The target is a thioredoxin-like fold domain-containing protein from Oceanobacillus.

Target sequence: MRINDTLPENLHRQGKWYQGRSVQLGKPLLIVFWSVSCDSCSVAMRQLSKLQNNFSDTQIILIHTPLVDEDNDLNKIRNKSSQFNVIASKIADTDESLSQLFRVKYVPAFYLFDQESKLRFSQSGKSNTSLLENKIARLSRR

Starting minibinder sequence: SQEEIDRRKAEKAYEEAREMAKKGASREEVARFLRHAMLRAGSEALANLYEEALKRALRDFFQ

Structure prediction before any mutation:
Amino acid sequence: MRINDTLPENLHRQGKWYQGRSVQLGKPLLIVFWSVSCDSCSVAMRQLSKLQNNFSDTQIILIHTPLVDEDNDLNKIRNKSSQFNVIASKIADTDESLSQLFRVKYVPAFYLFDQESKLRFSQSGKSNTSLLENKIARLSRR
Amino acid sequence: SQEEIDRRKAEKAYEEAREMAKKGASREEVARFLRHAMLRAGSEALANLYEEALKRALRDFFQ
């Protein structure tokens, strides 16, 4: 995805939503791709959990994408995501359609959409979320 | 060098994809194999090399 791309309108029809089922329009949205096989993803989620306490209206969707076929174990996905302490809707991208739609190359991957559902920031391969926090703060002040 | 190691990994994956295609693997099976290698790459540089291998493999084996 590129800056200013619109959030895919058919997101709710893709993947297996195993927590939450809706996106509220008119508010910022943070999409995070992760995997049970991704060690740096756990570090990123702990930082995101701390960061989330400072968000006013930014919604979060966690999307699990498999790095190997064995990663598609919904029990492992559900159990590991519950340990992150991140308030979010959660999707298992078992057919990998969402990771292909976003053109994800490396996890963890973050996509920040503004109040008009336009992509304003993306980051992949890094567990440090301090730049992401700055971007979210800028959106809250717009 | 790390760059040479990364290039060899990507070339090995491309050749493995070729063998998969010769044995009757579908376009989607080959694409998934290389996409998983890309996602596991551990660095942006290696992930980019796997992405190129994926594009080459689909073009070379399934057009």

Nothing here is measured: the structures are predicted, and each outcome comes from comparing the modelled interfaces.

Trial 1 makes the edit S43→T in the loop between the binder's second and third helices, where S43 only grazes target Y106. Predicted affinity is essentially unchanged. Threonine grazes Y106 in the same way, so its extra methyl group seems to find nothing to do. The starting design remains the running best.

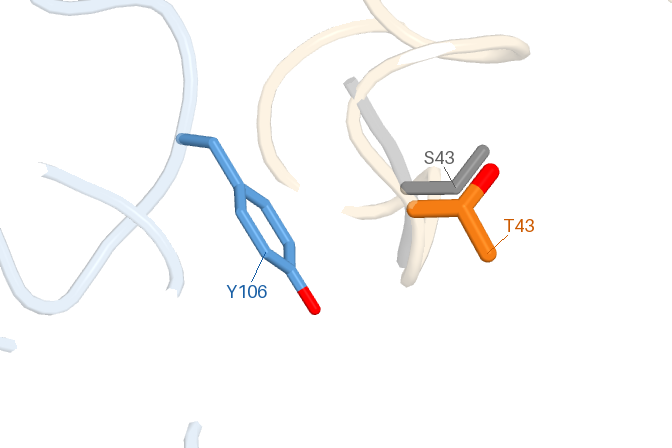
S43→T beside target Y106, with the old side chain in gray, the new one in orange and the target in blue. The close-ups each come from a single predicted structure, whose polar contacts are dashed; some don't hold up in repeat predictions, and the text doesn't count them.

Trial 2 tries R32→K on the binder's second helix, where the arginine forms a salt bridge with target D69. The variant is predicted to bind about as well, and R32 stays. Lysine makes the same bridge, which suggests that either long, positive side chain can serve here.

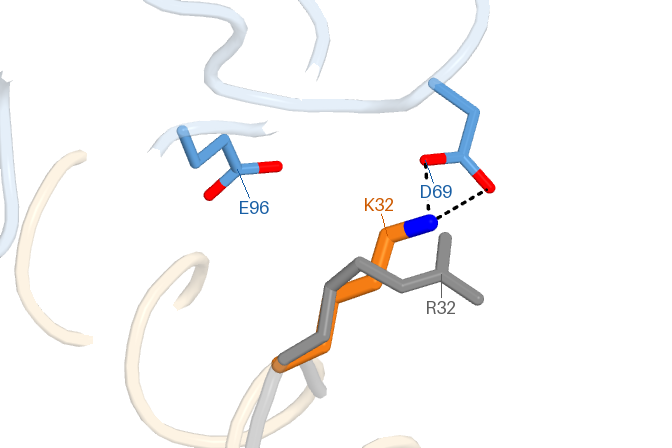
R32→K with target D69 and E96.

Trial 3 replaces that same partner of target D69 with an aromatic ring, R32→F. Predicted affinity decreases sharply, and the edit is dropped. No reliable binding pose emerges, so there are no new contacts to inspect. Phenylalanine cannot form a salt bridge, and a rigid hydrophobic ring is probably a poor neighbor for the acidic D69 and E96.

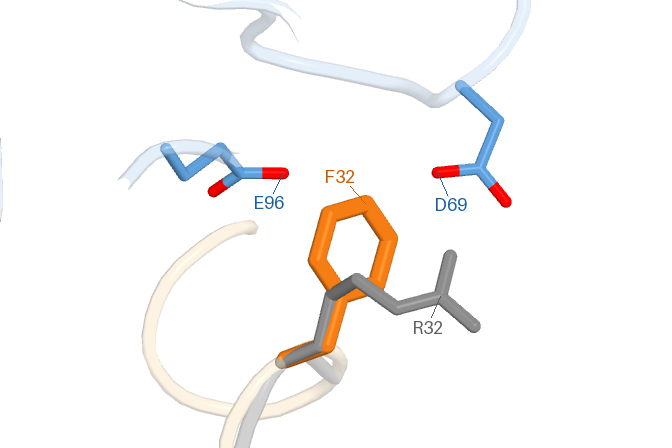
R32→F laid onto the earlier design's pose, near target D69 and E96.

Trial 4 combines H36→K, G42→M and A47→Q. On the second helix, H36 rests against target L67, V68 and E96 and hydrogen bonds to E96. The backbone of loop residue G42 hydrogen bonds to target Y106, while A47 on the third helix brushes target K105. This combination is predicted to bind much worse and is discarded. The complex has no dependable pose. Losing the histidine's contacts, restricting the loop or crowding K105 could each contribute, but the trial cannot separate them.

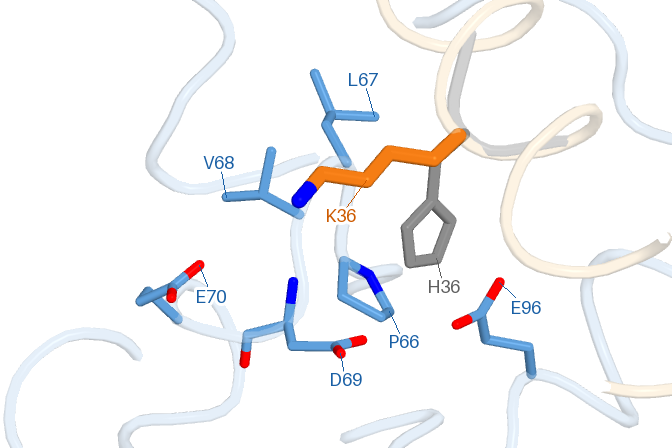
H36→K laid onto the earlier design's pose, with target residues P66 through E70 and E96.

In trial 5 the edit is L39→H, at a second-helix leucine that sits against target L67, V104 and K105. Predicted affinity falls steeply, so L39 is retained. The variant cannot be placed on the target with confidence. A likely explanation is that this patch needs an aliphatic side chain, and a flat, polar imidazole matches neither its shape nor its chemistry.

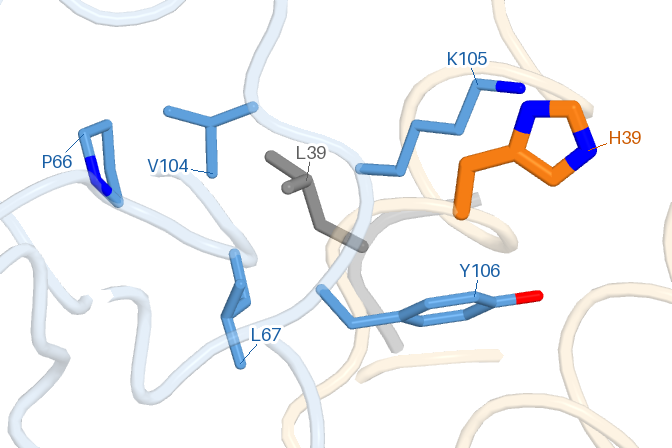
L39→H with target P66, L67, V104, K105 and Y106.

Trial 6 reverses a charge on the second helix with R40→E. The arginine lies along target L67 and V68 and hydrogen bonds to the backbone of L67. The design is predicted to bind far worse, and the edit is set aside. Its pose is uncertain, but glutamate cannot donate a hydrogen bond to a backbone carbonyl, and it plausibly brings unwelcome negative charge toward a stretch of the target that includes D69 and E70.

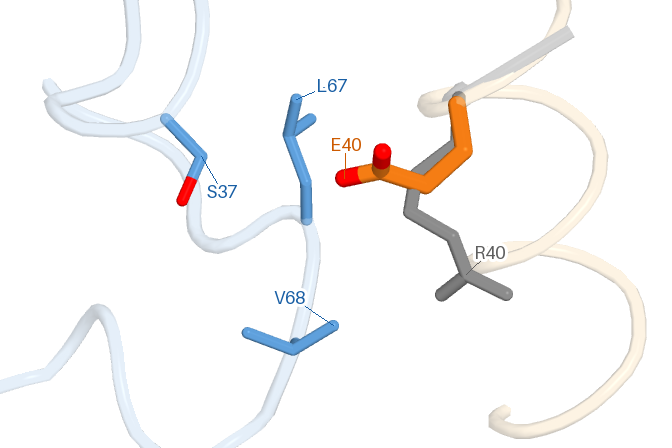
R40→E laid onto the earlier design's pose, with target S37, L67 and V68.

Trial 7 tests R40→K, again replacing the arginine that contacts target L67 and V68. Predicted affinity increases, and this becomes the running best. K40 still leans on L67 but gives up the backbone hydrogen bond and the V68 contact. Elsewhere, the backbone of binder E44 gains a hydrogen bond to target Y106, and binder L39 stops packing against target K105. The slimmer side chain may let the binder settle differently. Taken with the glutamate result, this suggests that positive charge matters more here than arginine's particular hydrogen bond.

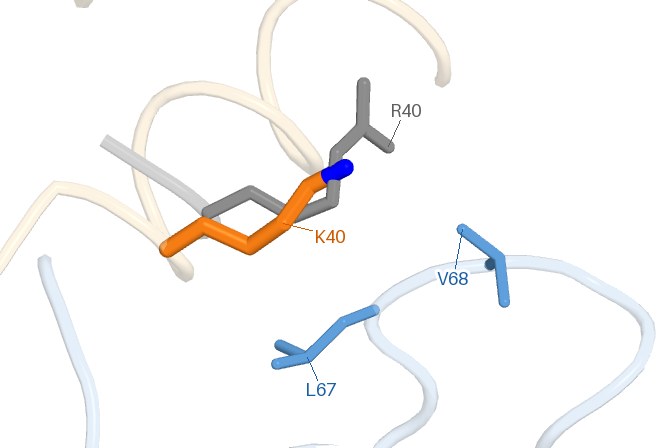
R40→K with target L67 and V68.

Trial 8 brings together R35→K, A41→D and S43→R. R35, on the second helix, forms a salt bridge with target E96 and lies against target Q100. A41 at the end of that helix and S43 in the loop make only glancing contact with target Y106. A large decrease in predicted affinity follows, and none of the edits is kept. There is no trustworthy pose to examine. Either the altered partner for E96 or the new charges around the loop might be responsible.

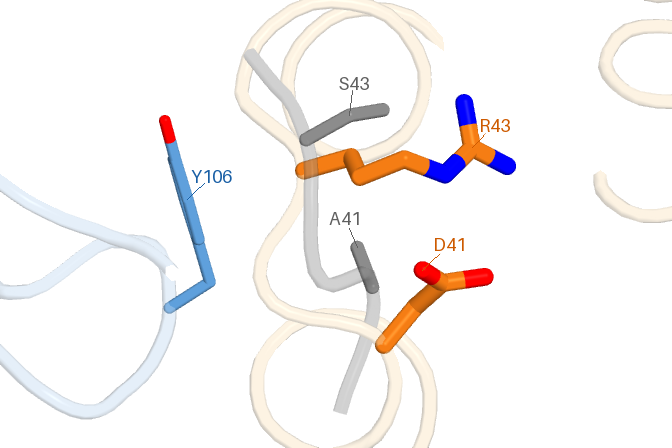
A41→D and S43→R laid onto the earlier design's pose, beside target Y106.

Trial 9 makes the edit A41→S alone, where the binder's alanine just reaches target Y106. This design is predicted to bind better and takes over as the running best, carrying K40 and S41. Serine has the same faint contact with Y106, and binder R32 loses some packing against target E96. The contacts do not explain the gain. A small polar residue may suit the end of the helix, but that is a guess.

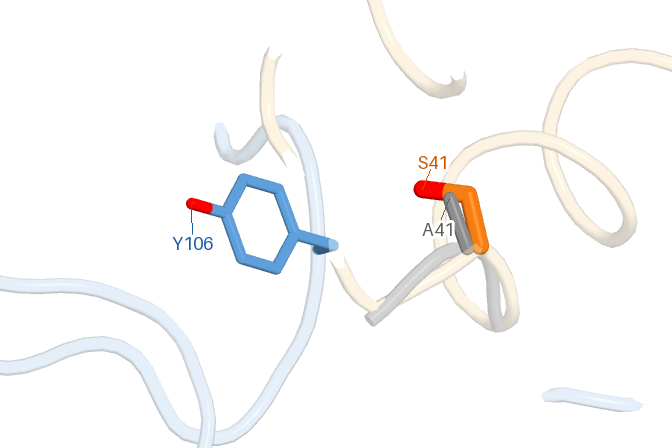
A41→S beside target Y106.

Trial 10 repeats S43→T on this new background, where the loop serine still only skims target Y106. Predicted affinity holds steady, and S43 stays. Threonine remains at the fringe of the interface. Binder R32 recovers its packing against target E96 with no evident benefit, so that contact alone seems a poor guide to the outcome.

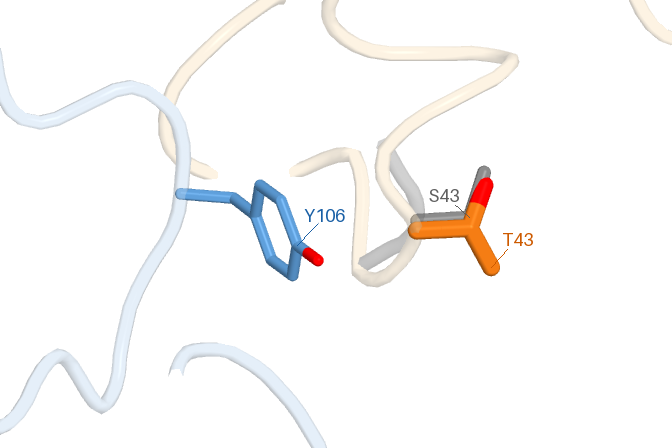
S43→T next to target Y106.

Trial 11 introduces R32→V. In the running best, this arginine both packs against target D69 and forms a salt bridge with it. The variant is predicted to bind worse and is not carried forward. Valine hardly reaches D69 or E96. It lacks both the length and the charge shared by arginine and lysine, which probably accounts for the loss.

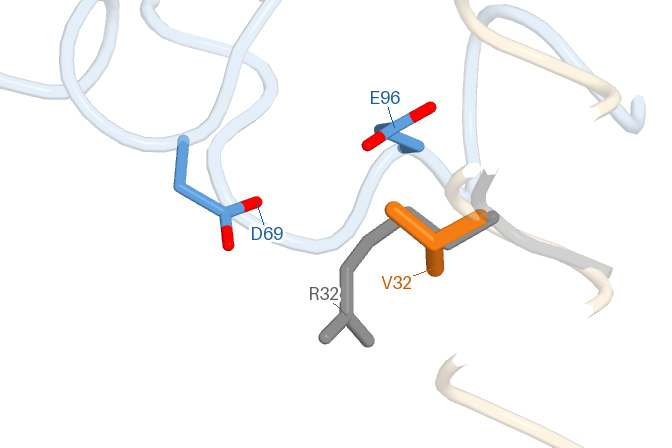
R32→V with target D69 and E96.

Trial 12 tries S43→V, removing the hydroxyl from the loop residue at the edge of target Y106. There is no appreciable change in predicted affinity, and the running best stands. Valine touches Y106 as lightly as serine and threonine do. Among these small side chains, polarity appears to make little difference.

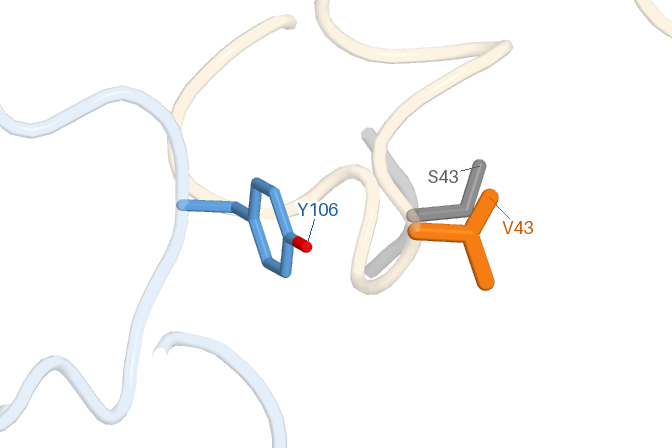
S43→V beside target Y106.

Trial 13 makes the edit A47→E on the binder's third helix, where the alanine now nestles against target K105 and Y106. The result is predicted to bind much worse, so A47 stays. No convincing pose is found. Although a glutamate near a lysine looks attractive on paper, the space may fit little more than a methyl group. Crowding would also be consistent with trial 4, which included glutamine here among other edits.

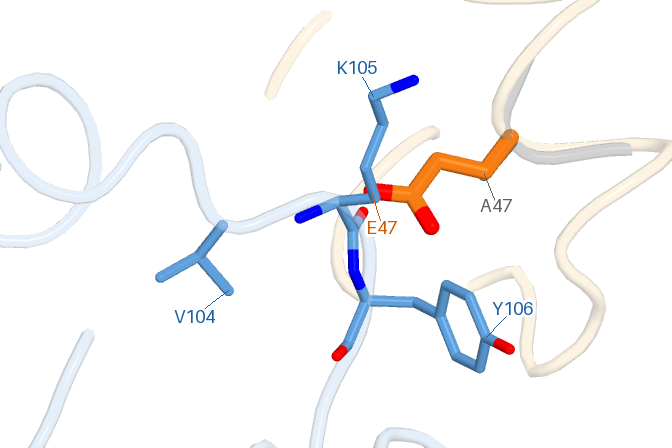
A47→E laid onto the earlier design's pose, with target V104, K105 and Y106.

Trial 14 takes R35→K by itself, replacing the arginine that pairs with target E96 and rests on Q100. Predicted affinity decreases, and R35 is kept. Lysine preserves the salt bridge and adds hydrogen bonds to the E96 backbone and to target S99, but it no longer packs against Q100. Arginine's broad, flat end may cover this surface better, and the added hydrogen bonds evidently do not compensate. This edit could account for part of the larger loss in trial 8.

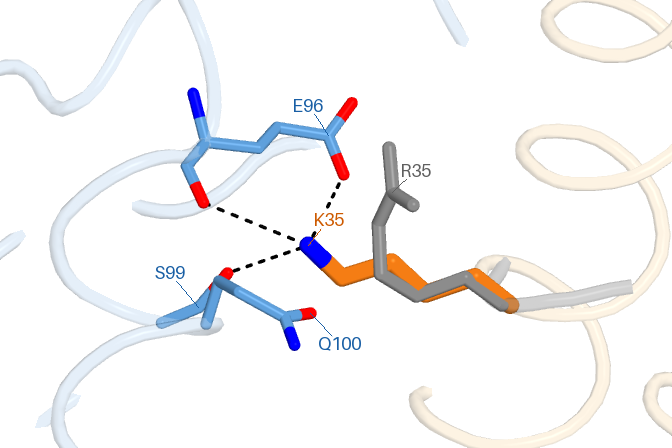
R35→K with target E96, S99 and Q100.

Trial 15 combines H36→R, L39→I and L49→A. In the running best, H36 packs against target L67, V68 and E96 and hydrogen bonds to E96 and the L67 backbone. L39 contacts target L67 and V104, and its backbone hydrogen bonds with the backbones of K105 and V107. L49, on the third helix, has no consistent contact with the target. Together the edits are predicted to bind better, and all three join the running best.

R36 keeps the packing against L67 and V68 and forms salt bridges with both D69 and E96. Binder R32 gives up its own bridge to D69 and rests against E96. I39 retains the backbone hydrogen bonds and the L67 contact while trading V104 for V107, and A49 remains off the interface. Better charge pairing at 36 and a closer hydrophobic fit at 39 are both plausible, but no edit can be credited individually.

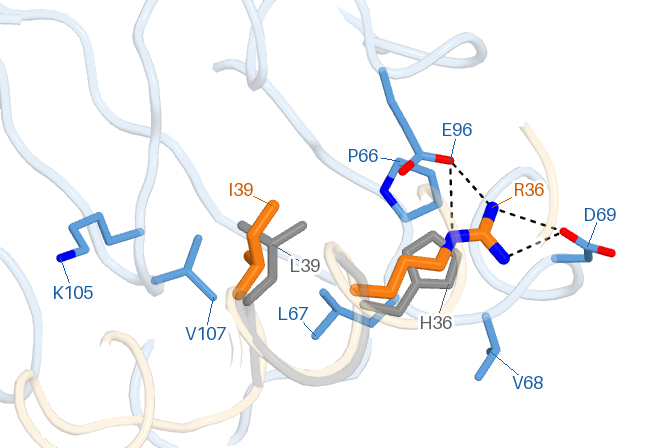
L39→I and H36→R with target residues including L67, V68, D69, E96, K105 and V107.

Trial 16 tests R32→N, now that this arginine's contact is packing against target E96. Predicted affinity goes down, and R32 remains. Asparagine scarcely reaches E96. Even without a steady salt bridge, a long positive side chain seems useful near this acidic patch, in line with the lysine, phenylalanine and valine results.

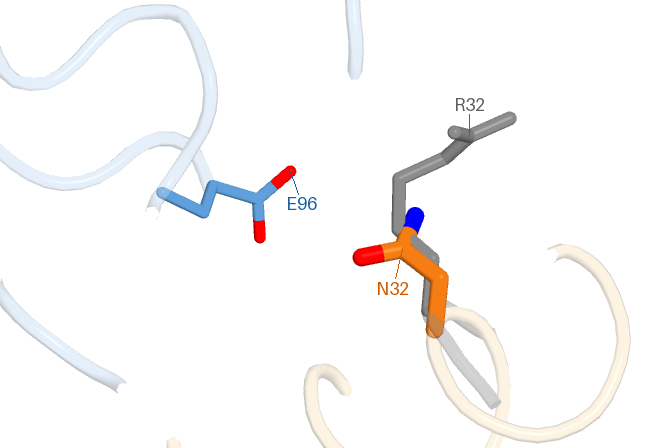
R32→N near target E96.

In trial 17 the edit is I39→T. The isoleucine packs against target L67 and V107, with backbone hydrogen bonds to K105 and V107. The design is predicted to bind far worse, so I39 stays. Threonine keeps the same partners and backbone bonds, although binder R32 loses its packing against target E96 and binder A47 its packing against target K105. A smaller side chain bearing a hydroxyl probably fills this hydrophobic site poorly. As with histidine, polarity here appears costly.

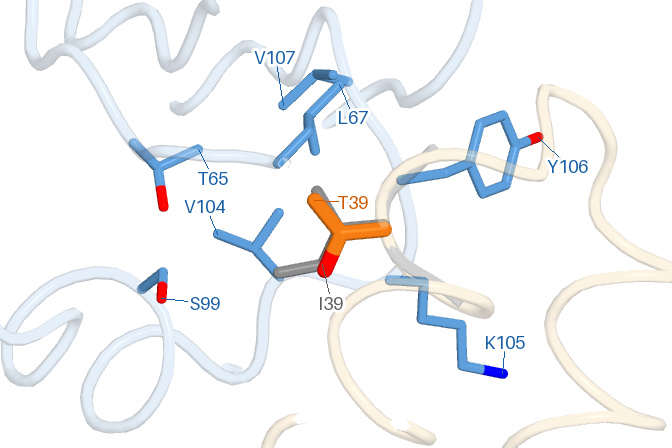
I39→T with target residues including L67, V104, K105 and V107.

Trial 18 adds a side chain to the binder's loop with G42→Q, where the glycine now only brushes target Y106. This variant is predicted to bind worse and is left behind. Glutamine makes no lasting contact with the target. Glycine allows backbone angles that other residues find difficult, so the cost may lie in the shape of the turn. That would also fit trial 4, which included methionine here.

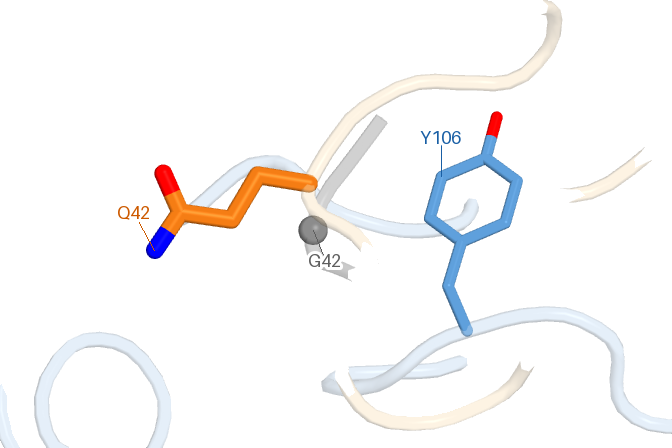
G42→Q near target Y106.

Trial 19 tries E44→S at the start of the binder's third helix, where the glutamate lies against target Y106. Predicted affinity stays about level, and the edit is not adopted. Serine also packs against Y106 and makes a backbone hydrogen bond to it, while binder R32 gains a salt bridge with target E96. The contact with Y106 apparently needs neither glutamate's length nor its charge.

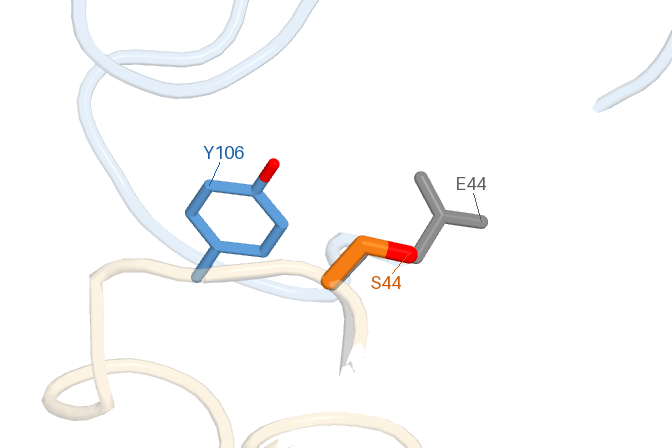
E44→S beside target Y106.

The overall best is the design from trial 15, carrying H36→R, L39→I, R40→K, A41→S and L49→A. It has a confidently modelled interface and is predicted to bind much better than the starting design.

Final sequence: SQEEIDRRKAEKAYEEAREMAKKGASREEVARFLRRAMIKSGSEALANAYEEALKRALRDFFQ

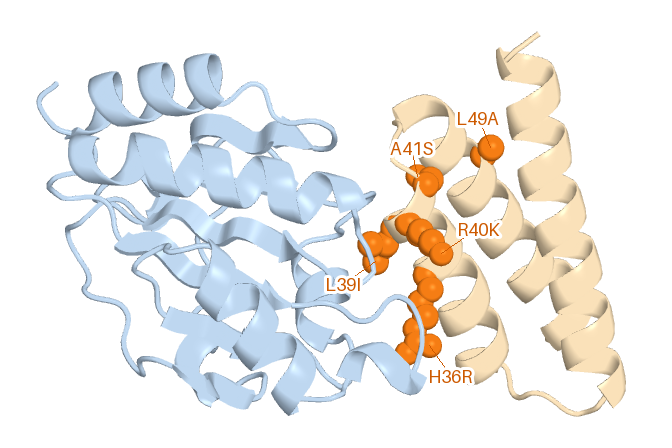
The final complex, with the target in pale blue, the binder in pale orange and the side chains that differ from the start as orange spheres.

For this target, the predictions favor a binder helix with a hydrophobic anchor flanked by long, positive side chains. The anchor is position 39, where leucine or isoleucine packs against target L67 and nearby valines while the backbone pairs with K105 and V107. Polar histidine and threonine are best avoided there. Facing the acidic D69 and E96, the favored design has arginine at binder positions 32, 35 and 36. Lysine matches arginine at 32 in the starting design, whereas short or aromatic residues lower predicted affinity. Position 35 prefers arginine to lysine, and the support for R36 comes only from a combined trial. At 40, beside target L67, lysine is favored over arginine, and glutamate is strongly disfavored.

Around target K105 and Y106, the predictions favor keeping the binder's G42 and A47 small, with serine at 41. Binder M38 packs against K105, N48 hydrogen bonds to it and E51 forms a salt bridge with it, though none of these is tested by an edit. Position 43 accepts serine, threonine or valine, and position 44 accepts glutamate or serine. Extra hydrogen bonds or salt bridges do not reliably raise predicted affinity, so avoid pursuing them at the expense of the hydrophobic anchor or the close fit at position 47.